A tyrosine projected from a helix of the target, a bacterial DUF5615 domain-containing protein, with an arginine one turn away and a mixture of acidic and nonpolar side chains nearby. This surface faced an antibody Fv in a series of edited candidates. Every structure and every effect on binding described here came from computation, not from experiment.

The target sequence was: MSPKYLIDVNLPYYFSFWNNPEYIHQLDIERTAKDSDIWSYAQRGAMTIVTKDSDFSNRMLVSLPPPRVIHFRVGNITMKAFHSLVAGIWNEAIELSENYKLVVIFDDKIEAFN

The starting Fv was: VH: QVQLVQSGAEVKKPGASVKVSCKASGYAFTLFQMHWVRQAPGQGLEWMGRIAIFFNKIKYAPRLQDRVTMTRDTSTSTVYMELSSLRSEDTAVYYCARLQAFLYGDYWGQGTTVTVSS VL: DVVMTQSPLSLPVTLGQPASISCKSSQSLLELQGVRALHWFQQRPGQSPRRLIYKASNRDSGVPDRFSGSGSGTDFTLKISRVEAEDVGVYYCMQDLNGIGTFGQGTRLEIK

The predicted pose of the binder on its target:
Amino acid sequence: MSPKYLIDVNLPYYFSFWNNPEYIHQLDIERTAKDSDIWSYAQRGAMTIVTKDSDFSNRMLVSLPPPRVIHFRVGNITMKAFHSLVAGIWNEAIELSENYKLVVIFDDKIEAFN
Amino acid sequence: QVQLVQSGAEVKKPGASVKVSCKASGYAFTLFQMHWVRQAPGQGLEWMGRIAIFFNKIKYAPRLQDRVTMTRDTSTSTVYMELSSLRSEDTAVYYCARLQAFLYGDYWGQGTTVTVSS
Amino acid sequence: DVVMTQSPLSLPVTLGQPASISCKSSQSLLELQGVRALHWFQQRPGQSPRRLIYKASNRDSGVPDRFSGSGSGTDFTLKISRVEAEDVGVYYCMQDLNGIGTFGQGTRLEIK
């Protein structure tokens, strides 16, 4: 089973929405890897990078998939608030990411870009 | 299915080196880590190191770092562990293992017996 | 270097009774995101090792639910709720804080 999503080091590790074989967390691979190496890793695996880091979304805007990017652009929110947000939008974000190279998740909307 | 197949048993003299191979199949080799663990006769497990395959980043057990070298060949999906300046206490079974979190599971090679005797 | 200490080193148990194995580390095994860098392995006689528990409390696939792991900081416990004959073997804790692993000495579980 090959992972489809790479979860960035700054996102929760223990999280019900990415606790199955479709997901691999950066902490289980190489926690100190440079962003350029993370990009190349995700590209090699034809993965979608799930991140809070705008550097990945900025790079995605001027690149071709793979990789793809799902970017959480939310403020400093609690784990409880983050869980509630993801519970409301994760299926939609996943579906959009299949057709768009970049999906940006705000606290009140989702935007998708090609 | 995931398989890890190691090279065969080795008999070495003190001061020599040994290089054990571990060929992986059944999964995306470059996306995971590989560990090396050894076990001397009648003794416990000793972690030797791990390599993050894609990144070619290696962590060695501090006790062994001056004598152990881990490499990989992505074209053959193979990892190697080389131990130099062998001593009698290096006599052990050497295992490669993919130890990944969650439902990826753990997989072990069959073990390679290395005997160091004069 | 992180030192791992298991107790007991030898554990005779009556079939059907519970067993408990302690593992203590010389420093906290808490990593980023609340990850506890402590794992439990079983080695049956004549076999390769097998992971039972990863990240302190998560059972691997195919591991019976009579095995459970708990603990935090420096103190961790593996419990077997009812020991069966197939549980005979040596049990190891392993830490991998910052990617560098260390096994405990092992606990030999035997049936009385």

Numbering ran sequentially along each chain, and residues given without a heavy-chain or light-chain label belong to the target. Each candidate was built on the baseline, the best design up to that point, and compared with it.

The first candidate changed A to T at heavy-chain position 28 and F to W at heavy-chain position 55. The alanine had grazed S2, while the phenylalanine had rested against I29, E30, A33, D37 and the helical tyrosine, Y41. Together the edits lowered predicted affinity and were dropped. The threonine hydrogen-bonded to S2 and the tryptophan to the backbone of D37, but contact with A33 disappeared, as did that between heavy-chain K57 and E30. The new bonds may not have repaid the lost packing.

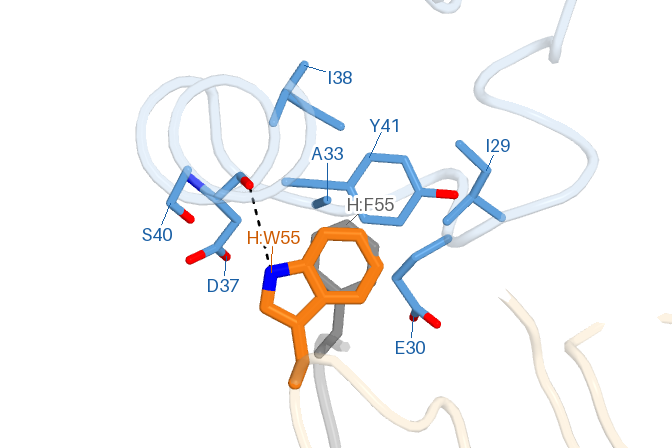
F to W at heavy-chain position 55 near I29, D37 and Y41, with the old side chain gray, the new one orange and target residues blue. Throughout, dashed lines are the polar contacts of just the one model drawn; the text follows the consensus of the predictions, so the two can differ.

The next edit was T to I at heavy-chain position 30, where the threonine had only brushed Y41 and R44. Relative to the baseline, this made a better predicted binder, which took its place. The isoleucine settled against R44, although light-chain K55 lost contact with Y13. Arginine has a hydrocarbon stem beneath its charged tip, and a larger, nonpolar neighbor probably covered that stem better.

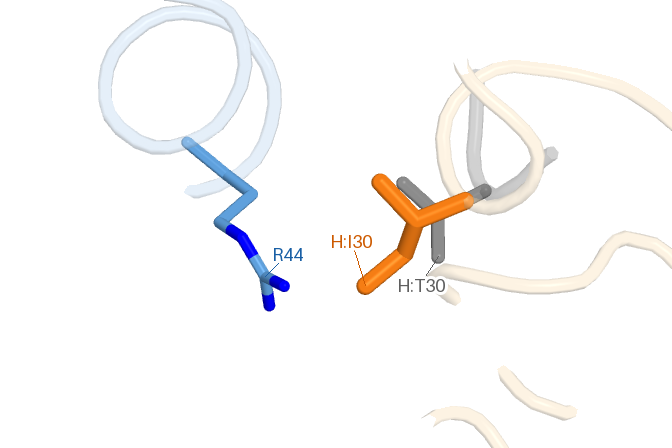
T to I at heavy-chain position 30, beside target R44.

Another candidate combined R to H at heavy-chain position 50 with F to K at heavy-chain position 102. The arginine had formed a salt bridge with E30, and the phenylalanine had lain against Y13 and N19. The pair was roughly binding-neutral in the model and was not kept. The histidine made no steady contact, but heavy-chain K57 took up a salt bridge with E30. The new lysine stayed against Y13 and hydrogen-bonded to its backbone, so replacement contacts may have offset the losses.

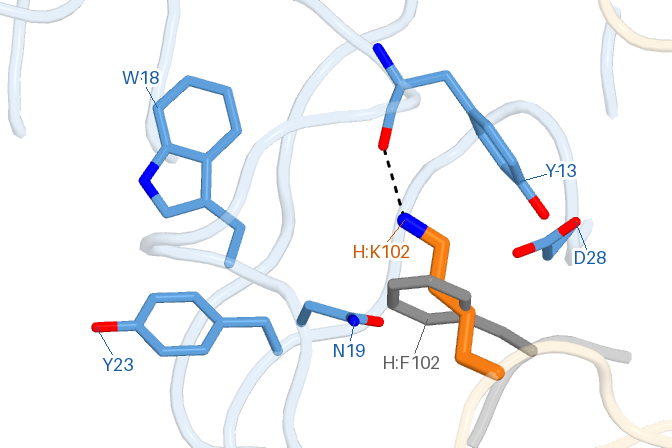
F to K at heavy-chain position 102, with target Y13, N19 and D28.

L to Y at heavy-chain position 103 came with Y to V at heavy-chain position 104. The leucine had touched N20 and P21, while the original tyrosine had touched P3 and P21 and hydrogen-bonded to the P21 backbone. These edits left predicted affinity about unchanged, and the baseline stood. The new tyrosine met N19 and N20, and the valine kept only the packing against P21. This target loop apparently tolerated more than one arrangement of uncharged side chains.

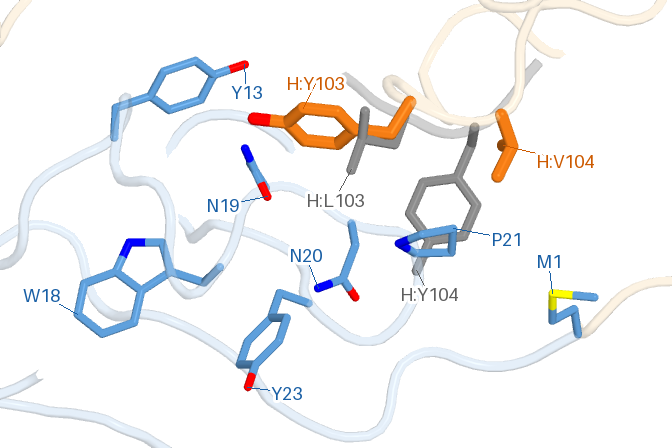
L to Y at heavy-chain position 103 and Y to V at 104, near target N19, N20 and P21.

Next came L to F at heavy-chain position 31 and E to D at light-chain position 31. The leucine had sat among P3, Y41, G45 and M47, its backbone hydrogen-bonded to Y41, and the glutamate had formed a salt bridge with target R31. The resulting Fv was predicted to bind better than the baseline, and both edits were carried forward. The phenylalanine kept the backbone bond and exchanged P3 for S2 and R44, while heavy-chain A28 gained M1 and S2 and heavy-chain F32 gained I24. The shorter aspartate lost the salt bridge. Broader packing around the ring was the likelier benefit, though neither edit was tested alone.

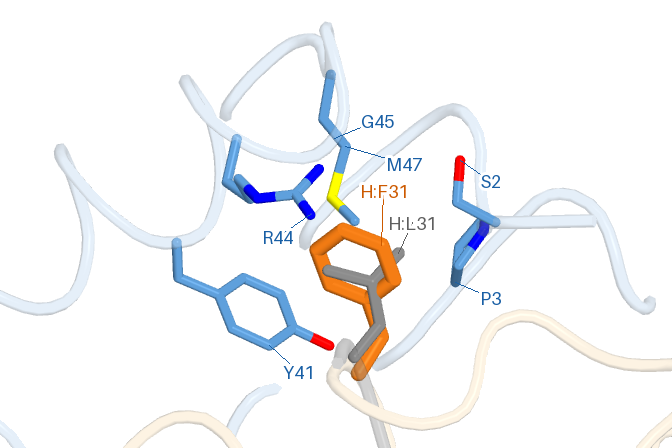
L to F at heavy-chain position 31, among target S2, P3, Y41, R44, G45 and M47.

The following candidate changed L to G at heavy-chain position 103 and Q to E at light-chain position 33. The leucine had leaned on N20 and P21, and the glutamine had hydrogen-bonded to the backbones of V9, L11 and Y13. The pair was a gain for predicted binding and entered the baseline. The glycine scarcely reached P21, and the glutamate lay against L27 without those bonds. Elsewhere, heavy-chain F31 gained P3, while heavy-chain Q33 gained packing against I29 and a bond to the D28 backbone. The edited residues' own contacts did not explain the gain; perhaps the neighboring loops seated more closely.

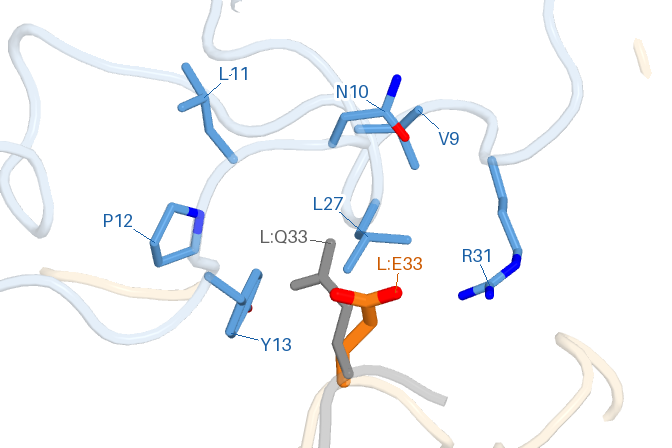
Q to E at light-chain position 33, with target V9, L11, Y13 and L27.

G to R at heavy-chain position 103 was then paired with R to N at light-chain position 36. The old residues had made only glancing contact, with P21 and Y14 respectively. The edits sharply lowered predicted affinity and were discarded. Neither new residue found a steady partner, and heavy-chain F31 and heavy-chain Q33 lost the contacts they had just acquired. A long cation may have disturbed the fit, although the removed light-chain arginine could also have mattered.

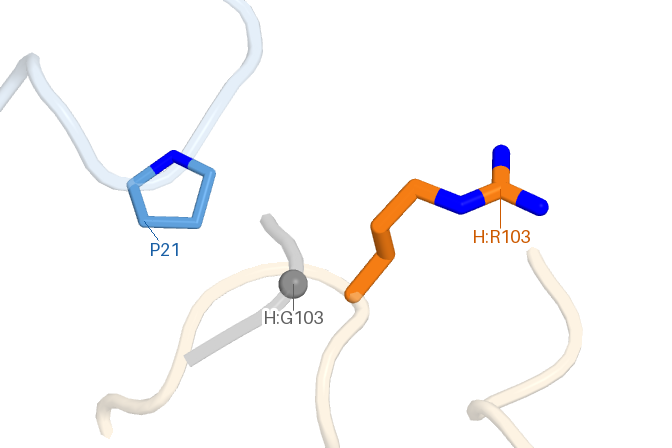
G to R at heavy-chain position 103, with target P21.

Another candidate carried F to I at heavy-chain position 55 and K to L at heavy-chain position 57. The ring had spanned I29, E30, A33, D37 and Y41, and the lysine had lain along E30. Compared with the baseline, this was a poorer predicted binder, and it was set aside. The leucine still touched E30, but the isoleucine reached only E30 and D37, and other heavy-chain contacts with I24, D28 and I29 fell away. A short, branched side chain probably could not cover the same surface as a flat ring.

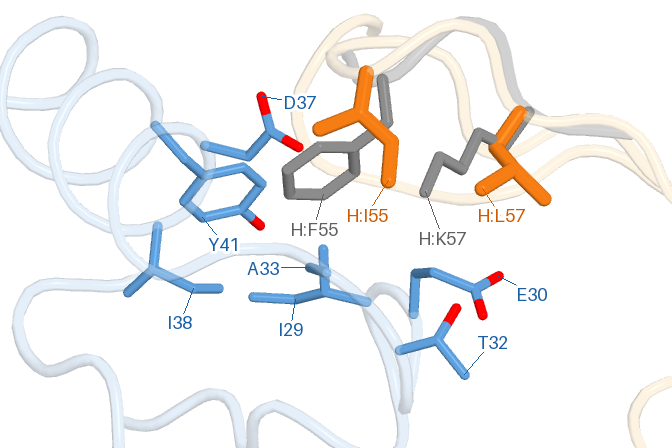
F to I at heavy-chain position 55 and K to L at 57, with target I29, E30, D37 and Y41.

F to L at heavy-chain position 32 accompanied G to K at heavy-chain position 103. The phenylalanine had pressed against P3 and I24, while the glycine had skimmed P21. The combination was a large loss for computed binding and was rejected. The leucine hardly reached I24, whereas the lysine met N20 and P21 and bonded to the Y23 backbone. Heavy-chain F31 and heavy-chain Q33 lost the same contacts as in the arginine candidate. That repetition suggested a poor site for a cation, though losing the ring was an equally plausible cause.

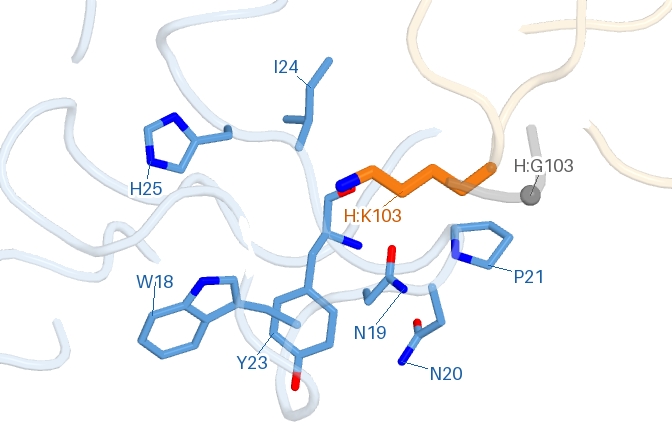
G to K at heavy-chain position 103, near target N20, P21 and Y23.

The next edits were F to R at heavy-chain position 31 and F to Y at heavy-chain position 55. Both rings had touched Y41, the former alongside P3, R44 and M47, the latter alongside I29, A33 and D37. Predicted affinity fell steeply, and the baseline was retained. In a shifted pose, the arginine merely brushed I24 and I29, and the tyrosine lacked contact with A33 and D37. A positive charge probably suited the largely nonpolar patch beside R44 badly, although the added hydroxyl may have contributed.

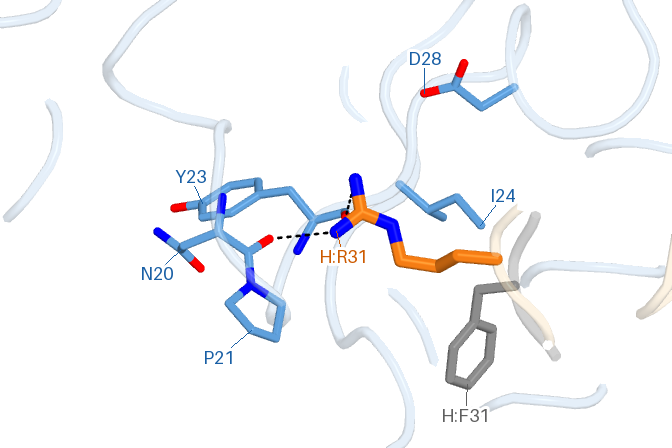
F to R at heavy-chain position 31, with the old binder overlaid on the new pose and target P21, Y23, I24 and D28 drawn.

Q to N at heavy-chain position 33 was tried with R to M at heavy-chain position 50. The glutamine had touched I29 and bonded to the backbones of D28 and I29, and the arginine had paired with E30. The candidate was predicted to be roughly equivalent to the baseline and did not replace it. The asparagine preserved the glutamine's contacts, while the methionine made no lasting ones. Heavy-chain K57 again formed a salt bridge with E30, and also bonded to T32, suggesting that either cation could serve this acid.

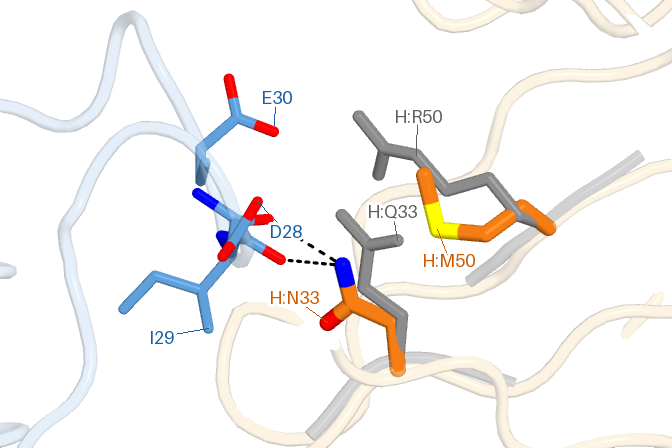
Q to N at heavy-chain position 33 and R to M at 50, with target D28, I29 and E30.

A single edit changed F to L at heavy-chain position 102, whose ring had contacted Y13, Y14 and N19. It was a loss for predicted binding and was not adopted. The leucine retained only Y13, and hydrogen bonds to D28 from heavy-chain Q33 and heavy-chain Q100 vanished. Leucine seemingly offered neither the breadth of the ring nor the compensating backbone bond that lysine had made here.

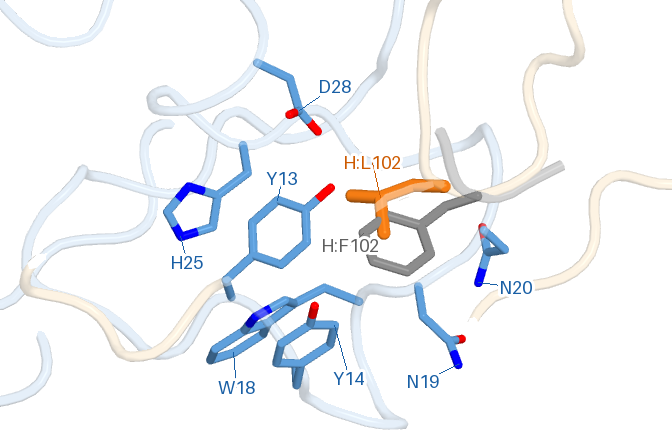
F to L at heavy-chain position 102, with target Y13, Y14, N19 and D28.

Two acids traded places in another candidate, through D to E at light-chain position 31 and E to D at light-chain position 33. The old aspartate had grazed target R31, and the old glutamate had rested on L27. The exchange kept computed affinity about the same and was not carried forward. The new glutamate lightly touched L27 and R31, the new aspartate skimmed L11, and light-chain N58 gained Y14. Side-chain length appeared to matter little along this loosely engaged edge.

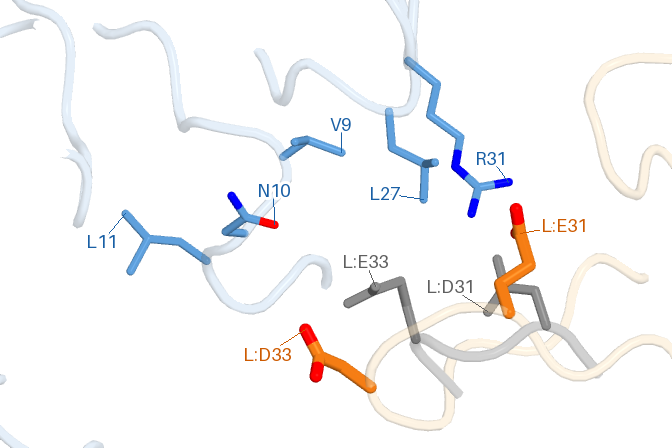
D to E at light-chain position 31 and E to D at 33, near target L11, L27 and R31.

F to Y at heavy-chain position 32 was combined with F to D at heavy-chain position 54. The first ring had covered P3 and I24, the second S40, Y41 and R44. Relative to the baseline, the edits made a far poorer predicted binder and were dropped. The tyrosine only brushed M1 and P3. The aspartate stayed against Y41 and formed a salt bridge with R44 but lost S40, and heavy-chain I30 came away from R44. An ion pair, costly to strip of water, probably could not replace the packing lost across both sites.

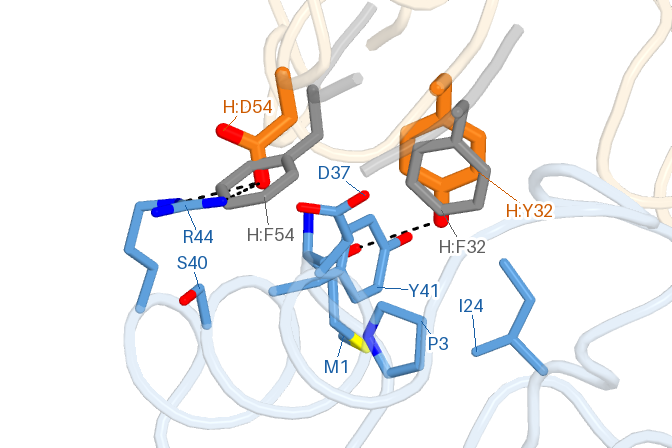
F to Y at heavy-chain position 32 and F to D at 54, with target P3, I24, Y41 and R44.

The best design overall carried T to I at position 30, L to F at position 31 and L to G at position 103 in the heavy chain, with E to D at position 31 and Q to E at position 33 in the light chain. It was predicted to bind far better than the starting Fv, through a confidently modelled interface.

Its sequence was: VH: QVQLVQSGAEVKKPGASVKVSCKASGYAFIFFQMHWVRQAPGQGLEWMGRIAIFFNKIKYAPRLQDRVTMTRDTSTSTVYMELSSLRSEDTAVYYCARLQAFGYGDYWGQGTTVTVSS VL: DVVMTQSPLSLPVTLGQPASISCKSSQSLLDLEGVRALHWFQQRPGQSPRRLIYKASNRDSGVPDRFSGSGSGTDFTLKISRVEAEDVGVYYCMQDLNGIGTFGQGTRLEIK

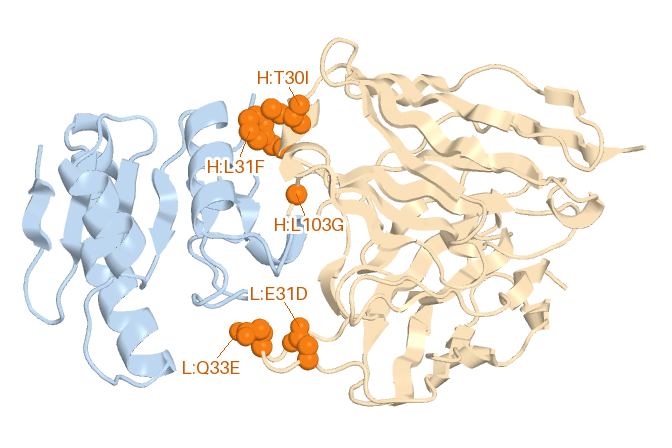
The whole final complex, with the target pale blue, the binder pale orange and side chains that differ from the start as orange spheres.

The predictions favored nonpolar cover around target Y41 and R44, supplied by isoleucine at heavy-chain position 30 and phenylalanines at heavy-chain positions 31, 54 and 55. They also favored phenylalanine at heavy-chain position 32, against P3 and I24, and preferred it to leucine at heavy-chain position 102, against Y13 and Y14. Only heavy-chain positions 30 and 102 were edited alone, so the other preferences rested on paired edits.

Polar requirements looked looser. Either amide at heavy-chain position 33 reached the backbones of D28 and I29, one nearby cation seemed enough for E30, and either order of the two acids served at light-chain positions 31 and 33. Glycine suited heavy-chain position 103. The predictions disfavored candidates with a cation at heavy-chain position 31 or 103, an acid at heavy-chain position 54, or any tested replacement for the phenylalanines at heavy-chain positions 32 and 55, even when a new hydrogen bond or salt bridge came in exchange.